# Mutational analysis of a minibinder against SGO_1818

The target is UPF0310 protein SGO_1818 from *Streptococcus gordonii*.

Target sequence: MTRFWIGVVSKEHVLRGVEGGFCQVCHGKKAPLNRMKKGDYLLYYSPKYQMNDQEKLQAFTAVGKILDDTAYQVEMFEDFFPFRRDVSYYQPVKDCPIEQIRQHPQWRQYASQLRYGHFEVSKDFFLYVFDQMKVDRSRNN

Starting binder sequence: MVVRYRRLEAHLDTWWDEDAERWMTDLYVGRRGKRPDYIGSFSDKDPRRALRKALRFALRILLKA

Predicted starting complex, target first:
Amino acid sequence: MTRFWIGVVSKEHVLRGVEGGFCQVCHGKKAPLNRMKKGDYLLYYSPKYQMNDQEKLQAFTAVGKILDDTAYQVEMFEDFFPFRRDVSYYQPVKDCPIEQIRQHPQWRQYASQLRYGHFEVSKDFFLYVFDQMKVDRSRNN
Amino acid sequence: MVVRYRRLEAHLDTWWDEDAERWMTDLYVGRRGKRPDYIGSFSDKDPRRALRKALRFALRILLKA
Repeated sequence: MTRFWIGVVSKEHVLRGVEGGFCQVCHGKKAPLNRMKKGDYLLYYSPKYQMNDQEKLQAFTAVGKILDDTAYQVEMFEDFFPFRRDVSYYQPVKDCPIEQIRQHPQWRQYASQLRYGHFEVSKDFFLYVFDQMKVDRSRNN
Repeated sequence: MVVRYRRLEAHLDTWWDEDAERWMTDLYVGRRGKRPDYIGSFSDKDPRRALRKALRFALRILLKA
């Protein structure tokens, strides 16, 4: 059964993951990644674009599909070896600010779970957000 | 807040999350003088505890480098 996940990461790091085809959550821990199976979907929420931004971003910023069942380690900097999973990201996408989703009946529950950095959501909530992130690729004027 | 040790520095930013109704401390780590990378966030009802959780994790990283 395909599951749907939210991960909490700054947009700057999300963009690195999109470029590199990976995901990393929860301080680089392995256990959250092991909960996801190949074919599961990951929806990134970004509270800020980068460190020290004075403006809040508070938007969903990427959507991807988990490509395999194996987490691997990388060296991010000296003696810090976080775990990652390979991800196929949908592109292009546009950010979905939380203002557009606050009326969803499950948002209050999920907002309270953002502190965990990675958690499961319903298919209905995932699709509700993802539909607002899609860009019409066939449109040319 | 910035904590520097040898080759690395940690930046900790504590803020109130009105949707979660908790204080959040965001942790970023990188090489000294370079743009740090986001590591994760830590939360508590008390902003000092949220900061302490993040700082404890940061020190594990900085002391190993």

All structures and binding effects are computed predictions, not measurements.

## 1. Candidate D19A/Y38W/A65R

The D19A/Y38W/A65R variant is predicted to bind about as strongly as the starting design, which remains the parent, the best design so far. The mutations alter two loop charges and enlarge an aromatic side chain on strand 4. Neither binder can be placed reliably on the target, so no contacts are assigned.

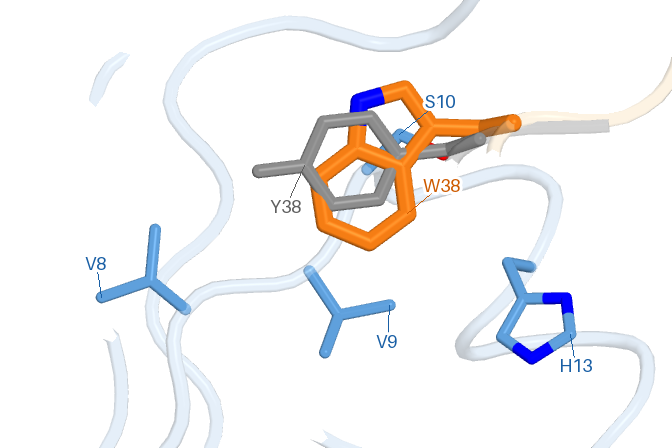
Binder mutation Y38W, with the old side chain in gray, the new one in orange, and target V8, V9, S10 and H13 in blue. Here and below, any dashes link polar atoms that lie close in one sampled model; some don't hold up in repeat predictions, and the text doesn't count them.

## 2. Candidate Y38L

Following Y38L, the target is expected to be bound less well than by the parent. The binding mode remains undefined, but this single change suggests that the ring or hydroxyl of binder Y38 is useful.

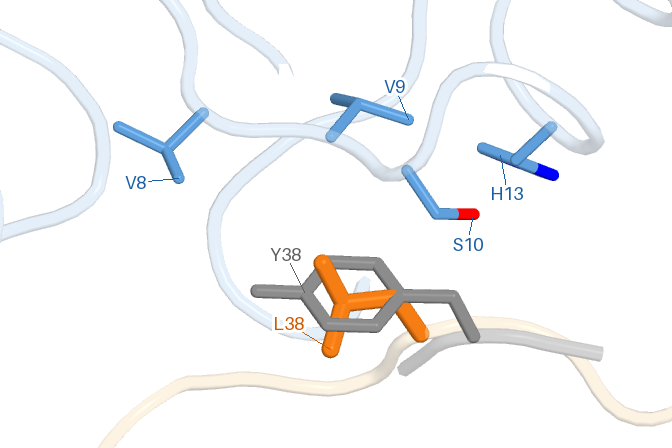
Y38L with target V8, V9, S10 and H13.

## 3. Candidate Y5F/I39A/K64R

With Y5F, I39A and K64R in place, the modelled binder appears to underperform the parent. Strand 1 loses a hydroxyl, strand 4 loses hydrophobic bulk, and the helix exchanges one basic residue for another. Their effects cannot be separated.

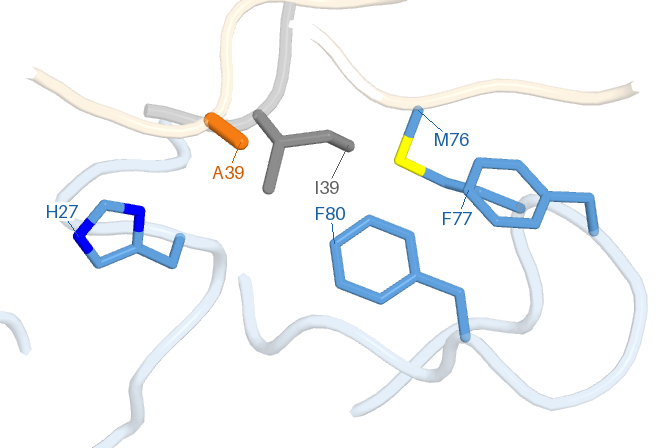
I39A with target H27, M76, F77 and F80.

## 4. Candidate D13E/S41G

The D13E/S41G variant is computed to bind roughly as strongly as the parent and is not retained. Lengthening an acidic side chain on strand 2 while removing a small one from strand 4 leaves the binder's placement uncertain.

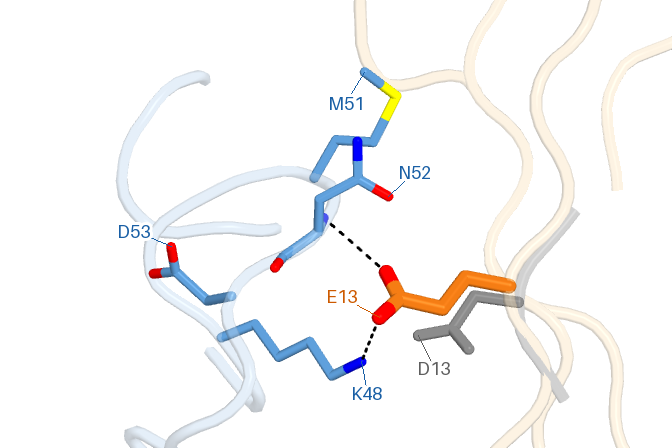
D13E with target K48, M51, N52 and D53.

## 5. Candidate R22E

Following R22E, the target is predicted to be bound about as well as by the parent. This charge reversal on strand 3 yields no dependable complex and is set aside.

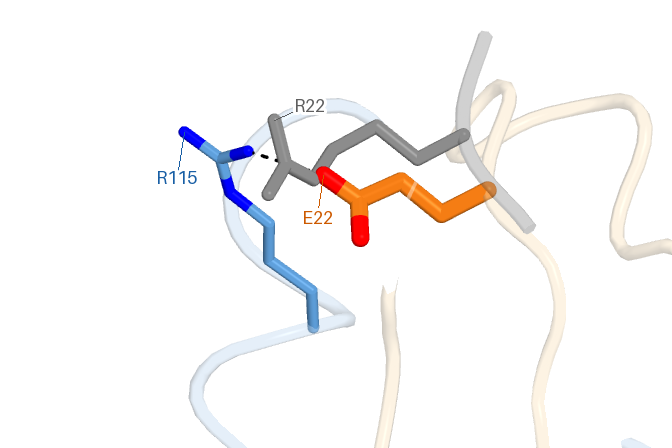
R22E with target R115.

## 6. Candidate W15Y/R35E

With W15Y and R35E in place, the binder roughly matches the parent in the predictions. A smaller aromatic on strand 2 and a reversed loop charge leave the interface unresolved, and neither is kept.

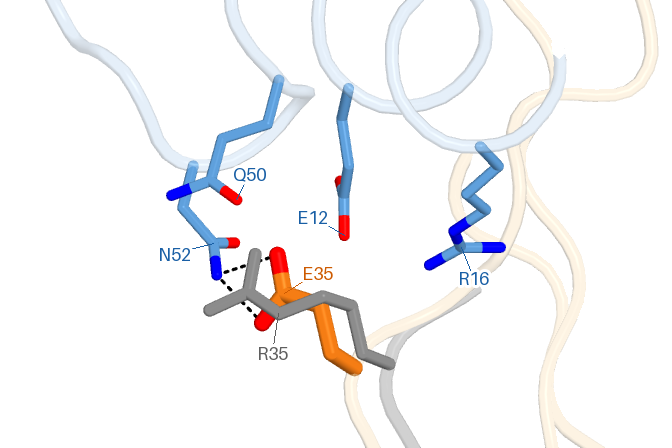
R35E with target E12, R16, Q50 and N52.

## 7. Candidate Y28F/Y38V/F57L

The Y28F/Y38V/F57L variant is expected to bind less strongly than the parent. Strand 3 loses a hydroxyl, while strand 4 and the helix each lose a ring. The result agrees with Y38L, although any of the three mutations could be responsible.

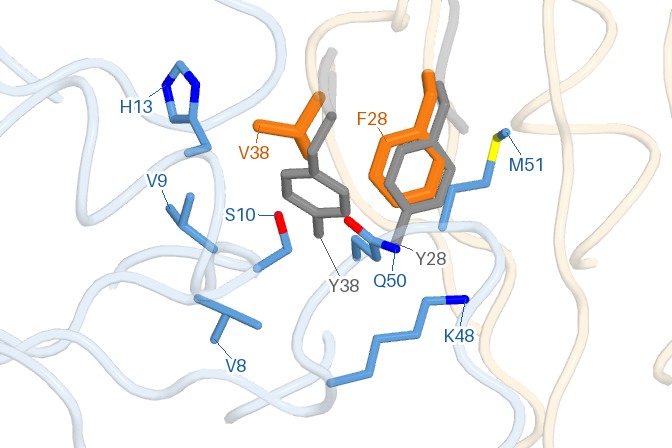
Y38V and Y28F with target V9, S10, H13, K48 and M51, among others.

## 8. Candidate R31K/D37F/F57K

Following R31K, D37F and F57K, predicted binding is weaker than the parent's. Strand 3 keeps its charge, strand 4 trades an acid for a ring, and the helix trades a ring for a charge. No trustworthy contacts are available to explain the decline.

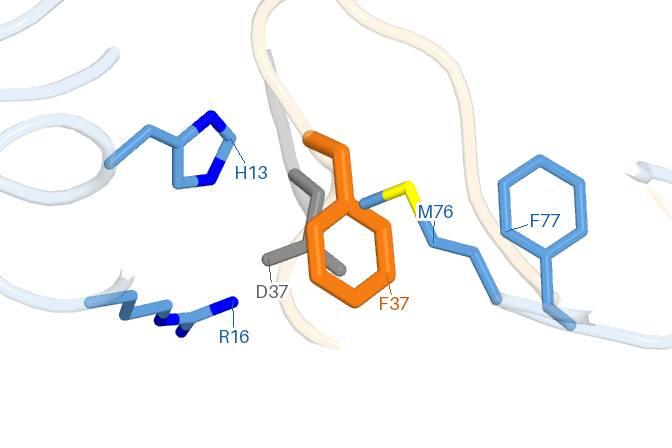
D37F with target H13, R16, M76 and F77.

## 9. Candidate R31K/R35E/D37Y

With R31K, R35E and D37Y in place, the modelled binder appears about level with the parent. These mutations span the connection between strands 3 and 4 but do not settle the binder's orientation, and the parent is retained.

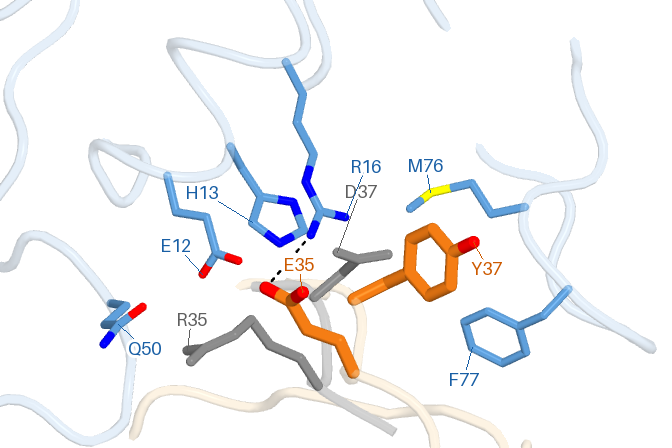
D37Y and R35E with target E12, H13, R16, Q50, M76 and F77.

## 10. Candidate L8F/H11W/S43D

The L8F/H11W/S43D variant is predicted to bind less strongly than the parent. It adds aromatic bulk to strand 2 and negative charge to strand 4. Without a defined complex, the cause is unclear.

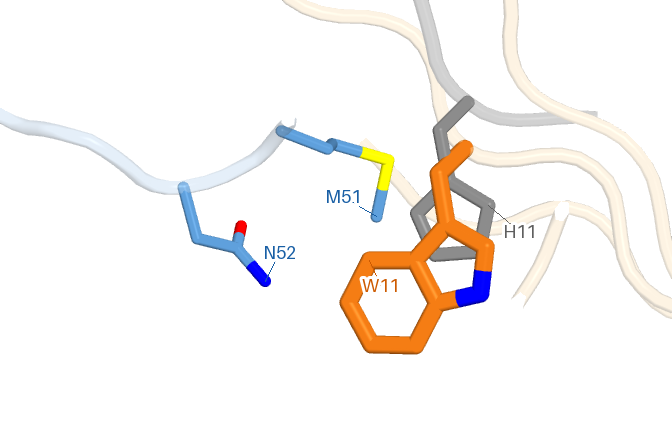
H11W with target M51 and N52.

## 11. Candidate D13E/D37F

Following D13E and D37F, the target is expected to be bound far better than by the parent, and a defined interface emerges. On strand 2, binder E13 forms a salt bridge with target K48 and a hydrogen bond to the backbone of target N52. On strand 4, binder F37 rests against target R16, M76 and F77.

Glutamate reaches farther than aspartate, and phenylalanine plausibly suits the nonpolar M76/F77 patch better than an acid does. Neither mutation brings a gain in its earlier combination (candidates 4 and 8), so either both are needed or the accompanying mutations mask their benefit. This candidate becomes the parent.

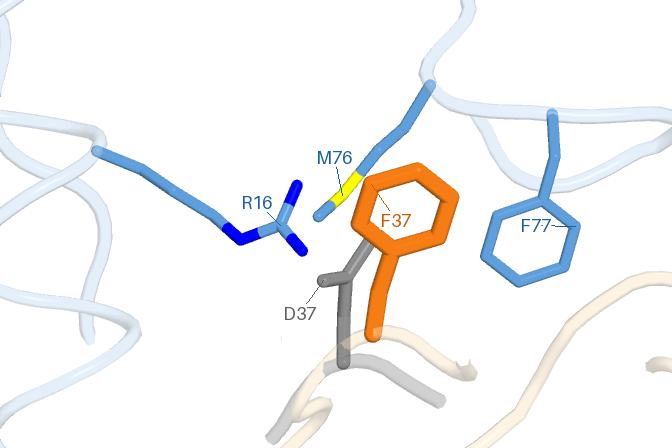
D37F with target R16, M76 and F77.

## 12. Candidate R22S

With R22S in place, the binder is predicted to outbind the parent. Binder R22, on strand 3, holds a positive charge close to target R115, whereas serine keeps the contact without the charge. Binder M24 and S43 now also engage R115, although contacts with target K56 and a salt bridge to target R102 are lost.

Relief of repulsion is a likely explanation. R22E also removes the positive charge, with no evident gain, but in a parent lacking a defined interface. R22S is carried forward.

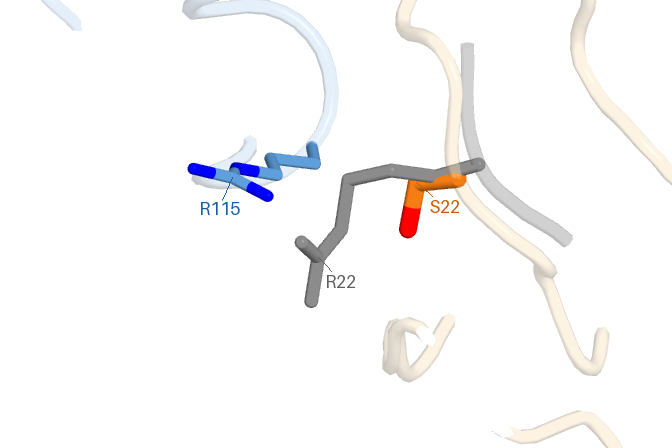
R22S with target R115.

## 13. Candidate E13Q/W15Y

The E13Q/W15Y variant is computed to bind far less strongly than the parent. Binder Q13 hydrogen-bonds to target N52 but loses the salt bridge to K48 and the contact with M51. Nearby on strand 2, Y15 touches only target K48, whereas W15 also reaches P47. A new salt bridge to target R108 accompanies a lost hydrogen bond to target Q58. Neutralizing E13 is a plausible cause, though it is not tested alone.

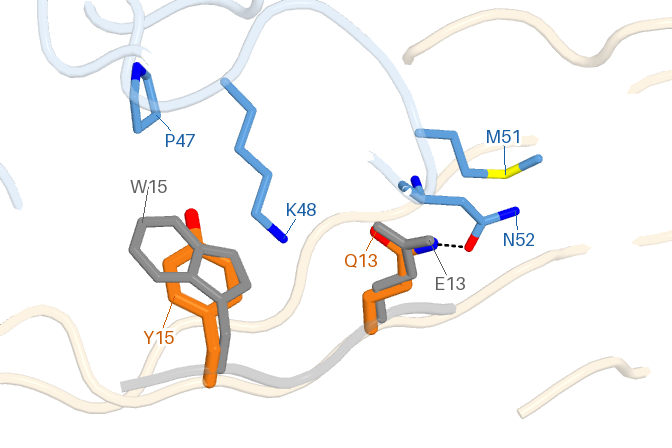
E13Q and W15Y with target P47, K48, M51 and N52.

## 14. Candidate M24F

Following M24F, the target is predicted to be bound less well than by the parent. On strand 3, methionine touches target R115, and phenylalanine adds L114. Other contacts also form, but hydrogen bonds from binder D19 to target Q58 and from binder A65 to target D79 disappear. The rigid ring may shift the binder at a cost that outweighs the added packing.

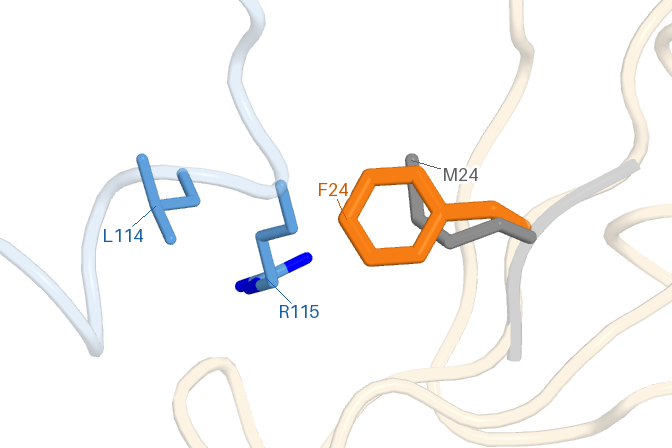
M24F with target L114 and R115.

## 15. Candidate W15Y/M24F/F37H

With W15Y, M24F and F37H in place, the modelled binder appears to outbind the parent. Y15 preserves packing against target P47 and K48, F24 adds target L114 to the R115 contact, and H37 keeps target M76 and F77 while releasing R16. Binder D17 gains hydrogen bonds to target Y45 and Q58, and the binder W16 backbone regains one to target K56. Binder D19 and D26 lose their links to target Q58 and K48, respectively.

The new hydrogen bonds along strand 2 may account for the gain. M24F is unfavorable alone and W15Y occurs in an unfavorable pair, but F37H is never isolated, so the credit belongs to the combination. All three are carried forward.

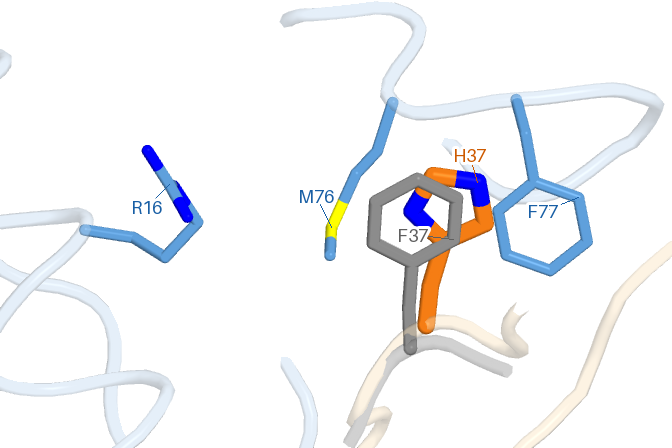
F37H with target R16, M76 and F77.

## 16. Candidate R7D/Y38F/I39V

The R7D/Y38F/I39V variant is expected to bind less strongly than the parent. R7D removes a salt bridge between a binder loop and target E78. On strand 4, F38 still meets target V9, S10 and H13, and V39 still meets target F77 and F80. Binder D17 and D26 lose hydrogen bonds to target Q58 and S10, respectively. Both the lost polar contacts and the trimmed side chains could contribute.

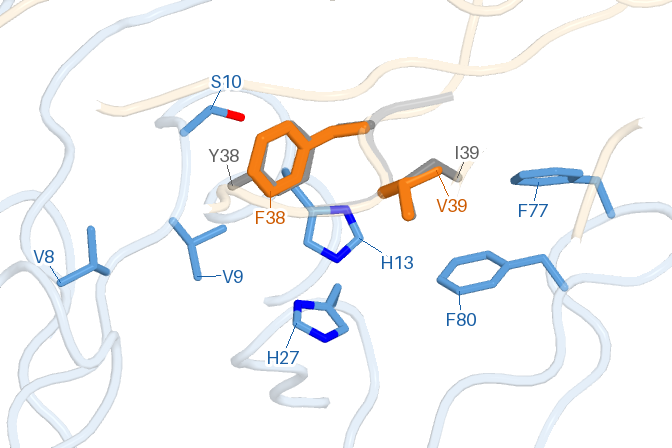
Y38F and I39V with target V8, V9, S10, H13, H27, F77 and F80.

## 17. Candidate H11F/Y15W/H37F

Following H11F, Y15W and H37F, predicted binding is far weaker than the parent's. F11, on strand 2, touches target M51 as histidine does. The two reversions keep their packing partners, with F37 regaining target R16. Binder D26 recovers its salt bridge to target K48, but the hydrogen bonds gained in candidate 15 vanish. This supports a role for those bonds, although H11F may carry its own penalty.

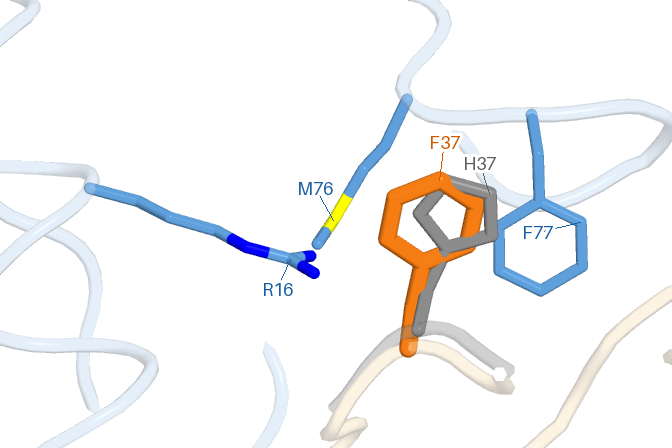
H37F with target R16, M76 and F77.

## 18. Candidate E18N/A20Q/F57L

With E18N, A20Q and F57L in place, the binder is predicted to fall far below the parent and can no longer be positioned reliably. In the parent, loop residue E18 pairs with target K56, A20 touches target L114, and helix residue F57 lies against target H27 and F80. Losing the charge, crowding the loop or removing the ring could each disrupt the interface.

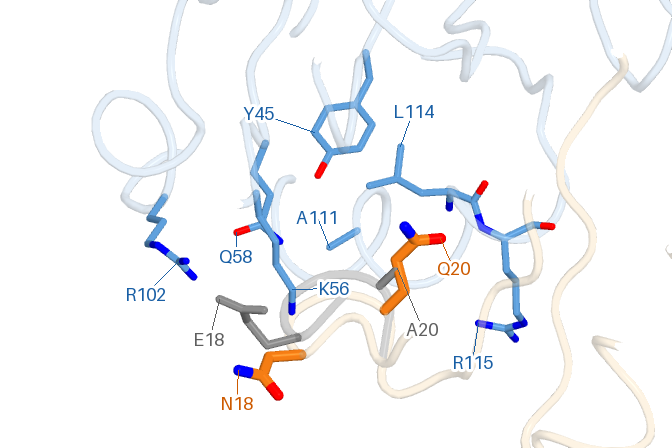
A20Q and E18N with target Y45, K56, Q58, R102, A111, L114 and R115.

## 19. Candidate A20I/P36Y

The A20I/P36Y variant is computed to bind far less strongly than the parent, and its binding mode becomes uncertain. The parent's loop residues A20 and P36 contact target L114 and M51, respectively. Larger side chains may not fit, and losing proline may loosen its loop. Candidate 18 also enlarges A20, which suggests limited room there without proving it.

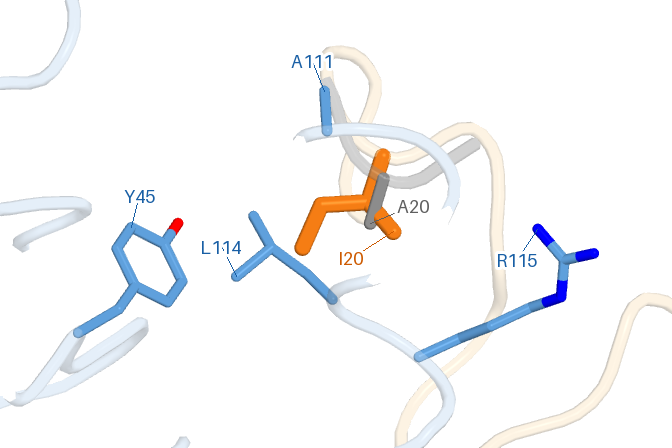
A20I with target Y45, A111, L114 and R115.

## Final design and target preferences

Candidate 15 is the best overall, carrying D13E, W15Y, R22S, M24F and D37H relative to the start. It has a confidently modelled interface and is predicted to bind far better than the starting design.

Final binder sequence: MVVRYRRLEAHLETYWDEDAESWFTDLYVGRRGKRPHYIGSFSDKDPRRALRKALRFALRILLKA

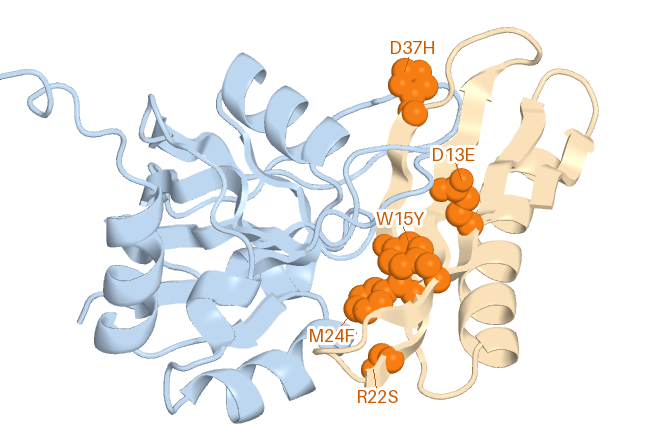
The final complex, with the target in pale blue, the binder in pale orange, and side chains that differ from the start as orange spheres.

The predictions favor a binder that meets the target's basic residues with acids: E13 opposite target K48, E18 opposite K56 and D19 opposite R102. Binder D17 adds hydrogen bonds to target Y45 and Q58, while binder R7 and R31 complement target E78. Beside target R115, a small neutral residue at binder position 22 is preferred to arginine.

Packing relies largely on aromatic and hydrophobic side chains. Binder H37, I39, F57 and I61 cover the target patch formed by M76, F77 and F80, and binder Y38 lies against target V9, S10 and H13. Binder Y15, F24 and H37 are favored as a set.

The predictions disfavor leucine at position 38 in the starting design and F24 introduced alone. Less directly, the combined mutations argue against removing the charges at binder positions 7, 13 and 18, enlarging A20, replacing H11 or P36, and shrinking I39 or F57.